# Recognition of a Triticeae GDSL esterase/lipase by a minibinder

The target was a GDSL esterase/lipase from Triticeae, possibly a single domain of the full protein. Its site was a largely helical surface with an adjoining loop, where aromatic and aliphatic side chains lay among polar and charged ones.

Target sequence: MVQELIAEGAVDLIVPGVMPTGCFPVYLNMLDMPAHEYGARSGCIRQYNTFSWVHNAHLKRALEKLRPKYPNVRIIYGDYYTPVVQFMLQPEKFGFYKQLPRACCGAPGSVAKAAYNFNVTAKCGEPGATACADPTTHWSWDGIHLTEAAYGHIARGWLYGPFADQPIVQSS

Starting sequence of the 76-residue binder: MKLKVKLKYLGGNTAVVFVRDEDDNIVEAYLLENPSKEEIKEIKENYGKASDALIEKLKKYPKIYLPKDKEVEEEF

Folding the sequences together gives this model.
């Protein structure tokens, strides 16, 4: 994919990593892990996040090997992982609801996991699901996708740092 | 320094070995693709205190970059 885009004339490429899926309301609602598999501060499922980070580490290594082959092309790794974990660790810093991750649009699941607001039988846009009053206070839109506010924080981190291995907007 | 190892299976015959110090800080992480049953057994035998020989052996595997954000790293 990346090499084909370069052959077609691309000179700036952002290659995004994957998000920490262990933080997503869909998985937090649907899975019941042993207590030690939840991050002590984040509450995210460690195994799922470790898998996501290993994917990102492979991608970073692959991009490092690719860059010398195309010295006139800026190949940038876009970090989706770090900001989403920070939404869980310091939600107030981003204007987000500071308790458990909640889907803005959804319905309560089981009683024990109702706070995530994800229910596979009443997903966003389906009967029984409702949207929160203020999506800017949520990083999760529907338990699977991010809100516009969350994407905005990530995009600024890619443009100006720190969520890219080289900021897209460089100052000289 | 007294090091511990712990294996985390990721599925698809892939695992990560975290090398931690006495305070559970991650020092290094290594990716094991298709490890043998003997390799897995040796790692599990070293969970409490890793031998120097095992630590040198692990350096043959690809190293996983750790997050620069310390708070994020602590959540593994």
């Amino acid at each position: 994919m990346v090499q084909e885009l370069i052959a077609e004339g691309a000179v700036d490429l952002i290659v995004p990593g994957v998000m920490p899926t262990g933080c997503f309301p869909v998985y937090l609602n649907m899975l019941d892990m042993p207590a030690h598999e939840y991050g002590a501060r984040s509450g995210c499922i460690r195994q799922y996040n470790t898998f996501s980070w290993v994917h990102n580490a492979h991608l970073k290594r692959a991009l490092e090997k690719l860059r010398p082959k195309y010295p006139n092309v800026r190949i940038i790794y876009g970090d989706y992982y770090t900001p989403v974990v920070q939404f869980m660790l310091q939600p107030e810093k981003f204007g987000f609801y500071k308790q458990l991750p909640r889907a803005c649009c959804g319905a309560p699941g089981s009683v024990a996991k109702a706070a995530y607001n994800f229910n596979v039988t009443a997903k966003c846009g389906e009967p029984g699901a409702t949207a929160c009053a203020d999506p800017t206070t949520h990083w999760s839109w529907d338990g699977i996708h991010l809100t516009e506010a969350a994407y905005g924080h990530i995009a600024r981190g890619w443009l100006y740092g720190p969520f890219a291995d080289q900021p897209i907007v460089q100052s000289s | 320094m007294k090091l511990k190892v712990k294996l985390k299976y990721l599925g698809g015959n892939t695992a990560v070995v975290f090398v931690r110090d006495e305070d559970d800080n991650i020092v290094e992480a290594y990716l094991l693709e298709n490890p043998s049953k003997e390799e897995i057994k040796e790692i599990k035998e070293n969970y409490g205190k890793a031998s120097d020989a095992l630590i040198e052996k692990l350096k043959k595997y690809p190293k996983i970059y750790l997050p620069k954000d310390k708070e994020v790293e602590e959540e593994f």

All structures and binding outcomes described here came from computation, not measurement.

The binder's strands lay against target residues Thr50, Phe51 and Val54. A long binder loop passed target Trp53 and Arg61, and its C-terminal helix reached target Arg41, Val85 and Gln86. Every mutation was made in the binder, and each variant was built on and compared with the baseline, the best design up to that point.

## The strands and their flanking contacts

The first variant was Val16Trp + Tyr65Lys. Val16 had only grazed target Thr50 and Val54, while Tyr65 lay against target Lys60 and Glu64 and hydrogen-bonded to Glu64 and, through its backbone, to Trp53. Predicted affinity was far lower, and no reliable complex emerged. Crowding by the indole or loss of the tyrosine ring could have been responsible.

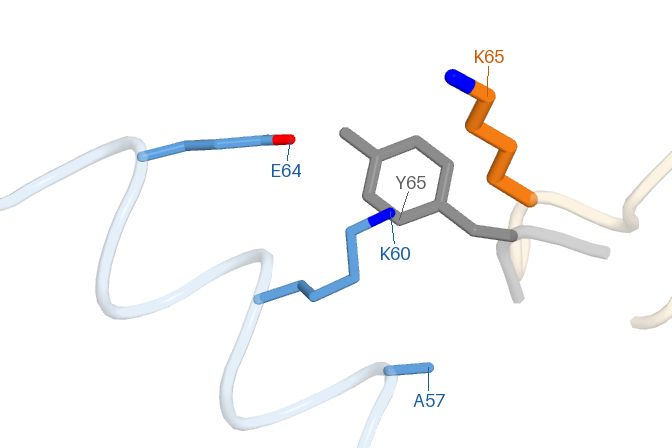
Tyr65Lys overlaid on the earlier pose near target Ala57, Lys60 and Glu64, with the old side chain gray, the new one orange and target residues blue. These views use one predicted model apiece and draw its polar contacts as dashes; the discussion ignores those that don't recur across predictions.

Leu31Phe + Phe76Tyr altered a leucine touching target Val54 and His58, and a terminal phenylalanine touching target Thr50 and Trp53. The pair was expected to reduce affinity sharply. The binder could not be placed with confidence. Both side chains had grown, so either may have fitted poorly.

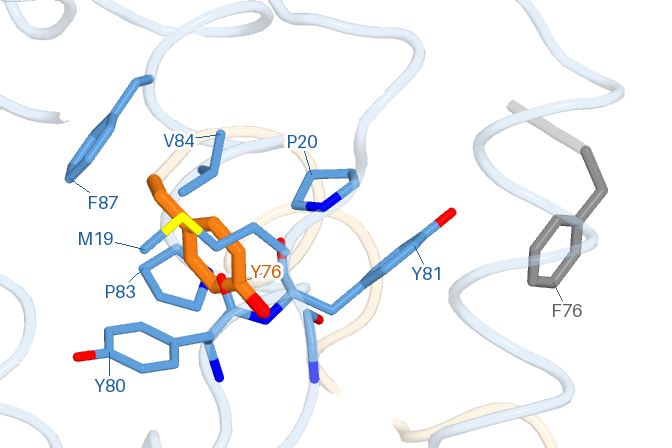
Phe76Tyr overlaid on the earlier pose, with target residues including Tyr80, Tyr81, Val84 and Phe87.

In Lys8Leu + Glu33Asp, the original lysine formed a salt bridge with target Glu37 and rested on Thr50, whereas the glutamate had no lasting target contact. Predicted affinity was much lower, with no dependable binding mode. Leucine cannot form that salt bridge, which made it the likelier cause, though it was not tested alone.

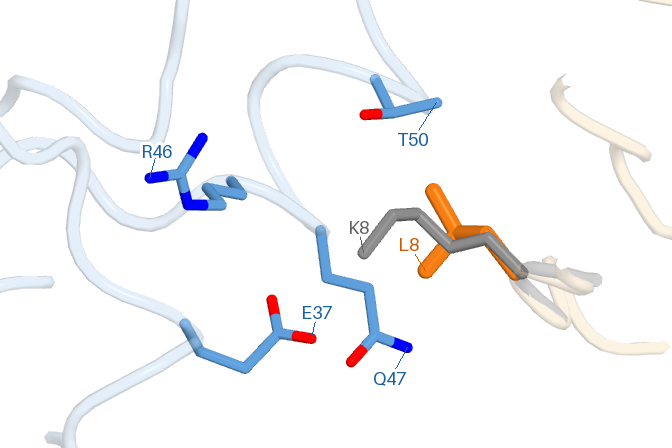
Lys8Leu overlaid on the earlier pose beside target Glu37, Arg46, Gln47 and Thr50.

Val72Leu lengthened a helix residue that sat against target Tyr81 and Val85. Predicted affinity was essentially unchanged, and the starting design remained the baseline. The leucine met target Thr82 and Val85, while hydrogen bonds elsewhere were both lost and gained. This patch apparently accommodated either aliphatic side chain.

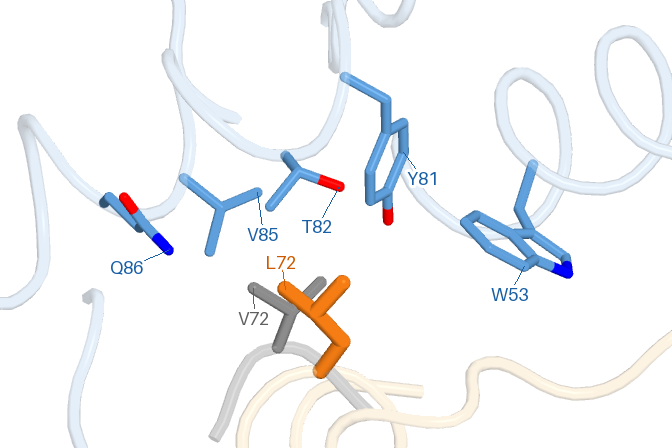
Val72Leu among target Trp53, Tyr81, Thr82, Val85 and Gln86.

Leu10Ile moved the branch point of a side chain nestled against target Thr50, Phe51 and Val54. The mutation was expected to reduce affinity. Isoleucine touched the same residues, so the contacts did not explain the loss, although branching nearer the backbone may have made a poorer fit.

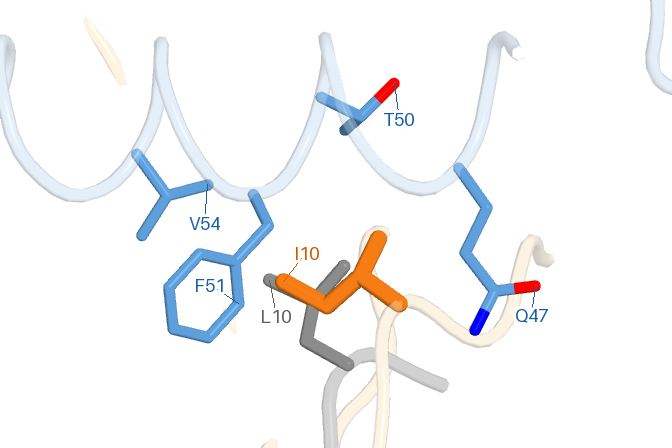
Leu10Ile beside target Gln47, Thr50, Phe51 and Val54.

## The C-terminal helix and the sheet

Lys8Arg + Glu75Pro changed both the partner of target Glu37 and a heavily engaged helix residue. Glu75 lay along target Gly39, Arg41, Ser42 and Leu89, with hydrogen bonds to Arg41, Ser42 and Arg46. Predicted affinity fell steeply, and no credible complex was obtained. Proline lacks both a carboxylate and a backbone NH and may have undone this network, but its effect was not isolated.

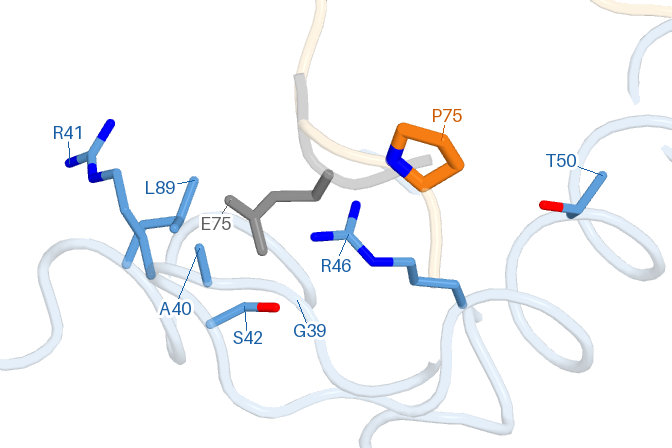
Glu75Pro overlaid on the earlier pose near target Gly39, Arg41, Ser42, Arg46 and Leu89.

Glu71His replaced a glutamate that paired with target Arg41 and hydrogen-bonded to target Gln86 and Gln90. The variant had far lower predicted affinity. Histidine only brushed target Arg41 and Leu89, and binder Glu74 took over the salt bridge. The contacts left open whether the missing bonds or the new ring caused the loss.

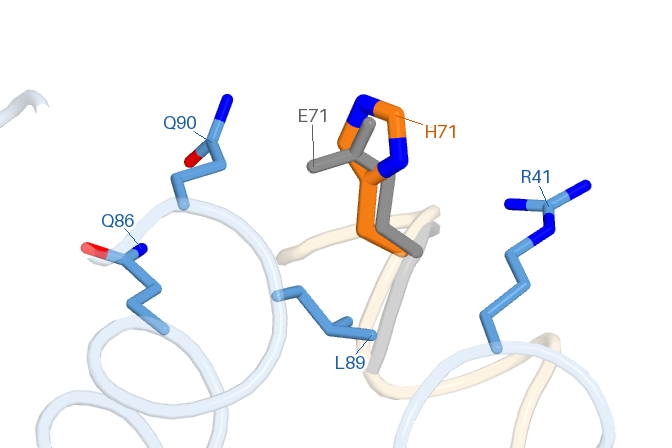
Glu71His facing target Arg41, Gln86, Leu89 and Gln90.

Leu31Arg introduced a charge where leucine had touched target Val54 and His58. It was expected to reduce affinity greatly, and the binder's position became uncertain. A long cationic side chain probably suited neither the nonpolar valine nor the space available.

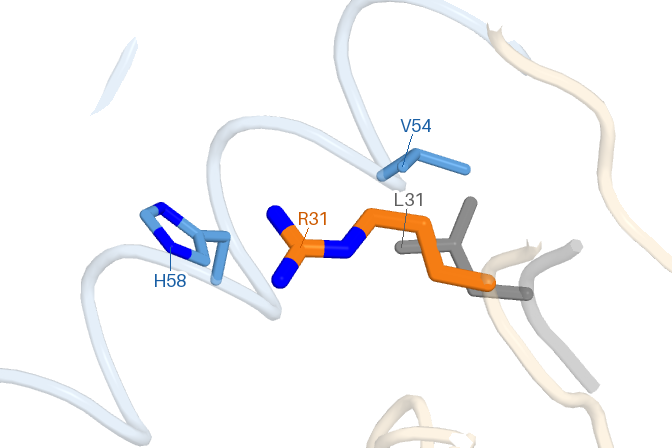
Leu31Arg next to target Val54 and His58.

## The loop around binder position 62

Pro62Glu + Glu71Ala combined a mutation at a loop proline, which had no steady partner, with removal of the glutamate bonded to target Arg41, Gln86 and Gln90. Predicted affinity was higher, and this variant became the baseline. Glu62 formed a salt bridge with target Arg61 and a hydrogen bond with target His58, while Ala71 scarcely reached the target. Binder Val16 also settled against target Thr50, and binder Leu31 left target His58. The bonds of Glu71 thus seemed dispensable here, suggesting that histidine had carried a penalty of its own.

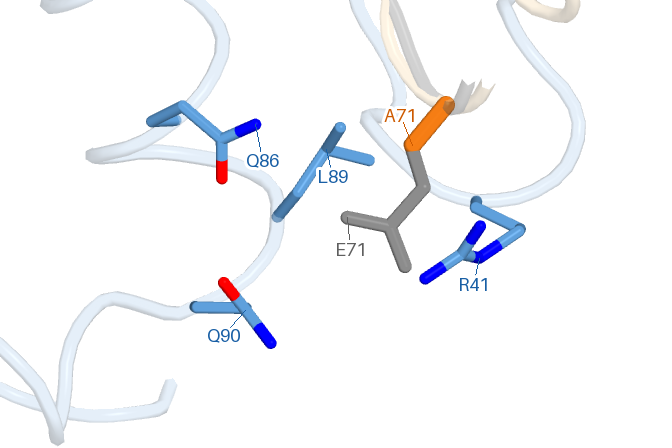
Glu71Ala opposite target Arg41, Gln86, Leu89 and Gln90.

Glu62Pro restored the proline in place of the glutamate bonded to target His58 and Arg61, leaving Ala71 intact. The reversion was expected to reduce affinity, so Glu62 was kept. Proline again made no persistent contact. This isolated a benefit from Glu62, probably because its carboxylate complemented the target's arginine and histidine.

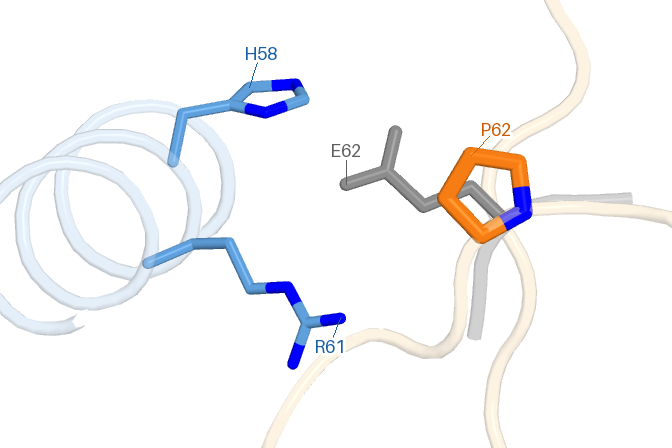
Glu62Pro near target His58 and Arg61.

## The surface around target Thr50 and Trp53

Phe18Met exchanged a ring resting on target Thr50 for a flexible chain. Predicted affinity was much lower, and no trustworthy arrangement of the two proteins was found. The flat, rigid ring may have supported both the interface and the binder's own structure.

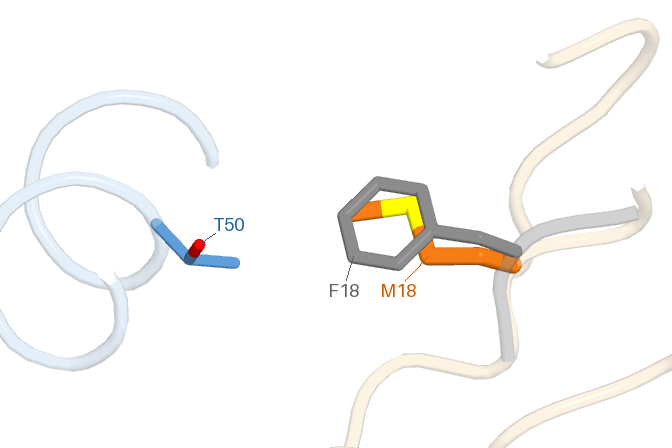
Phe18Met beside target Thr50.

Phe18Tyr added a hydroxyl to the same ring over target Thr50. A large fall in affinity was predicted. Tyrosine made only a glancing contact with Thr50, binder Val16 parted from it, and binder Tyr9 lost its backbone hydrogen bond to target Gln47. Aromaticity alone was apparently insufficient, and the hydroxyl may have displaced the sheet.

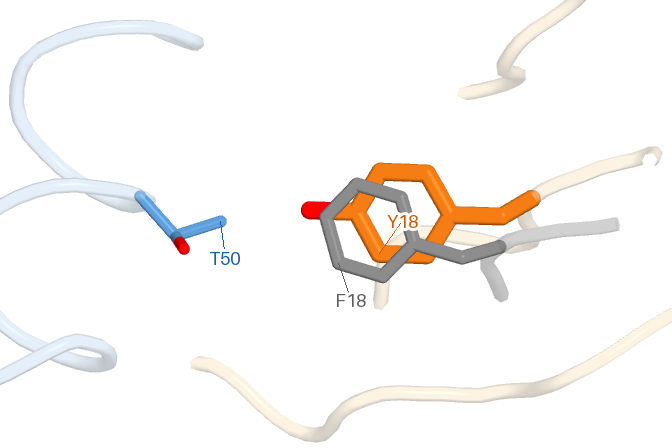
Phe18Tyr next to target Thr50.

Lys8Pro removed the lysine that, in this baseline, paired with target Glu37 and lay against Arg46 and Thr50. Predicted affinity was far lower. Proline retained only the Thr50 contact. Binder Tyr9 gained side-chain packing but lost its backbone bond to target Gln47, and binder Leu10 left target Thr50 and Phe51. Proline probably distorted the strand as well as removing the charge.

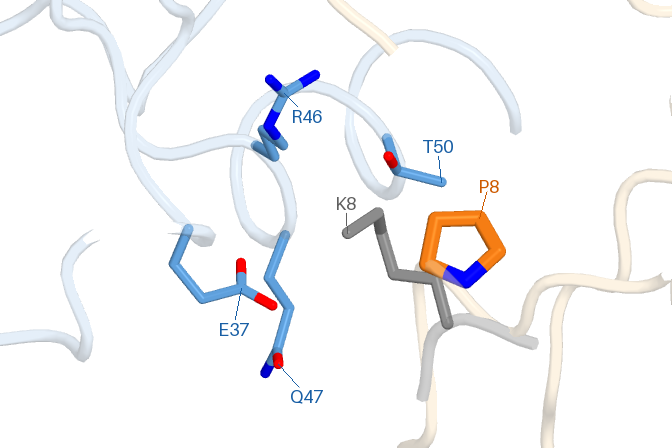
Lys8Pro with target Glu37, Arg46, Gln47 and Thr50.

Pro67Leu altered a loop proline seated against target Trp53. This mutation was expected to reduce affinity severely, and it yielded no convincing complex. Proline's compact ring suits an indole face, and its constrained backbone may have held the loop in shape.

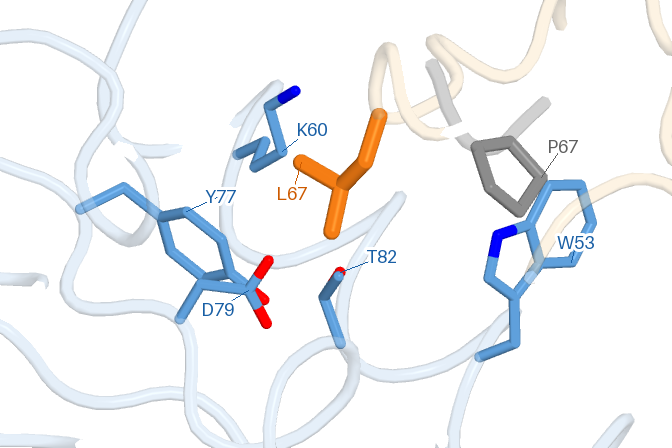
Pro67Leu near target Trp53, Lys60, Tyr77, Asp79 and Thr82.

Phe76Leu removed the terminal ring, which touched target Thr50 and Trp53 while its backbone bonded to target Arg46. Predicted affinity was lower. Leucine kept the Trp53 contact and the backbone bond but no longer reached Thr50, and binder Glu74 replaced Glu75 in bonding to Arg46. The smaller side chain probably filled this space less fully.

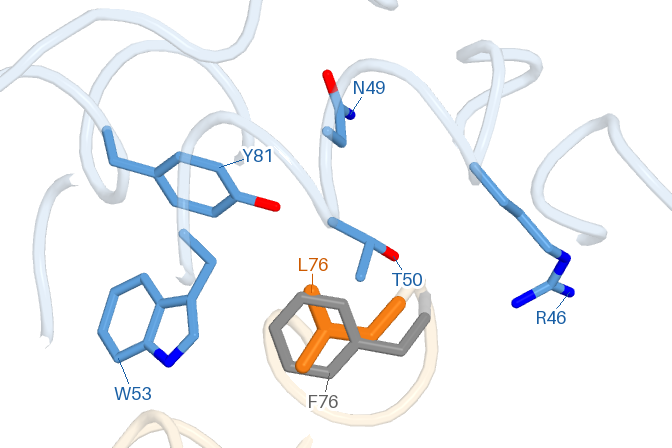
Phe76Leu among target Arg46, Asn49, Thr50, Trp53 and Tyr81.

Lys8Arg was then made alone, at the lysine touching target Glu37, Arg46 and Thr50. It was expected to enhance affinity, and the variant became the baseline. Arginine preserved the salt bridge, added a hydrogen bond to target Thr50 and lay against target Gln47. Its broad guanidinium group apparently gained more than was lost through proximity to the like charge of target Arg46. This pointed to Glu75Pro as the likely liability in the earlier pair.

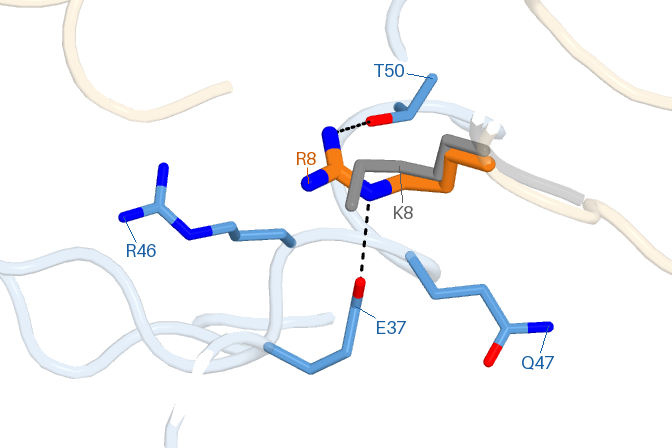
Lys8Arg amid target Glu37, Arg46, Gln47 and Thr50.

Glu62Ser + Pro67Leu replaced the partner of target His58 and Arg61 together with the proline on target Trp53. Predicted affinity dropped a long way. Serine found no stable partner, and binder Lys63 lost its backbone bond to target Arg61. Leu67 still touched target Trp53, joined by binder Phe18, Ile64 and Leu66. Earlier results at both positions suggested that each mutation could have contributed.

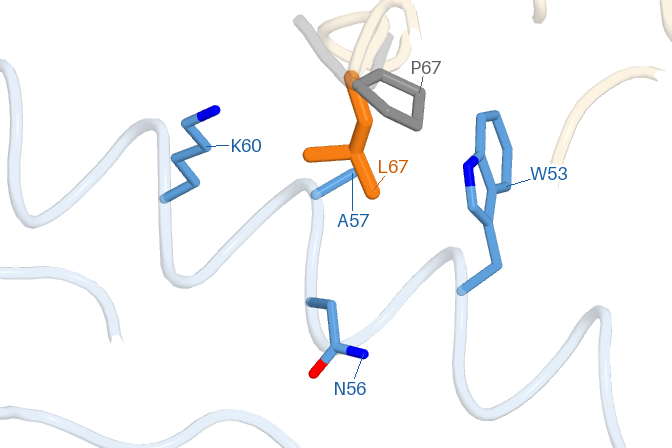
Pro67Leu, with the old binder overlaid on the new pose, near target Trp53, Asn56, Ala57 and Lys60.

Pro67Gln placed a polar chain where proline met target Trp53. The predicted affinity was much lower. Glutamine kept that contact and hydrogen-bonded to target Asp79 and Thr82, but binder Tyr65 lost its backbone bond to Trp53 and binder Asp69 no longer lay against Thr82. As with leucine, the loop probably lost a shape that proline had maintained.

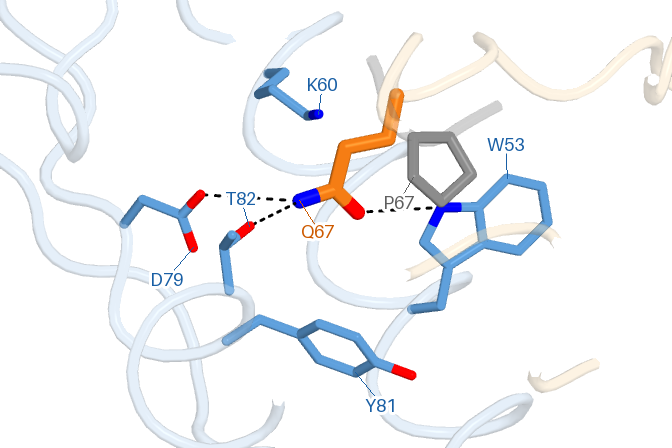
Pro67Gln among target Trp53, Lys60, Asp79, Tyr81 and Thr82.

## The interface as a whole

The best design carried Lys8Arg + Pro62Glu + Glu71Ala. Its predicted affinity was far higher than that of the starting design, and its interface was modelled with confidence.

Final sequence: MKLKVKLRYLGGNTAVVFVRDEDDNIVEAYLLENPSKEEIKEIKENYGKASDALIEKLKKYEKIYLPKDKAVEEEF

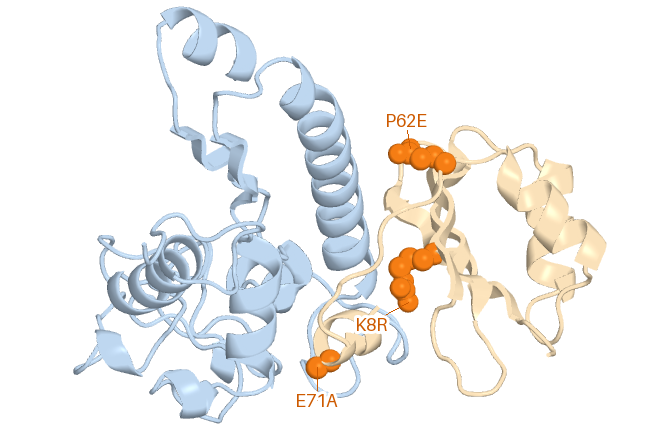
The final complex, with the target pale blue, the binder pale orange and side chains differing from the start as orange spheres.

The predictions favored two charged anchors on the binder: arginine at 8, reaching target Glu37 and Thr50, and glutamate at 62, facing target His58 and Arg61. Between them they favored closely fitting nonpolar residues, with Leu10, Phe18 and Leu31 along the target's Thr50 to Val54 surface, and Pro67 and Phe76 against target Trp53. Phe18 mattered even though it made no steady target contact in the final model.

Binder Tyr65 and Glu75 made extensive contacts and appeared worth keeping, although each was changed only alongside another mutation. Position 72 accepted valine or leucine, and position 71 tolerated alanine alongside Glu62. The predictions argued against proline at 8 and probably 75, arginine at 31, histidine at 71, and leucine or glutamine at 67. Even conservative replacements at 10, 18 and 76 lowered predicted affinity, suggesting that this target selected for side-chain shape as well as chemical class.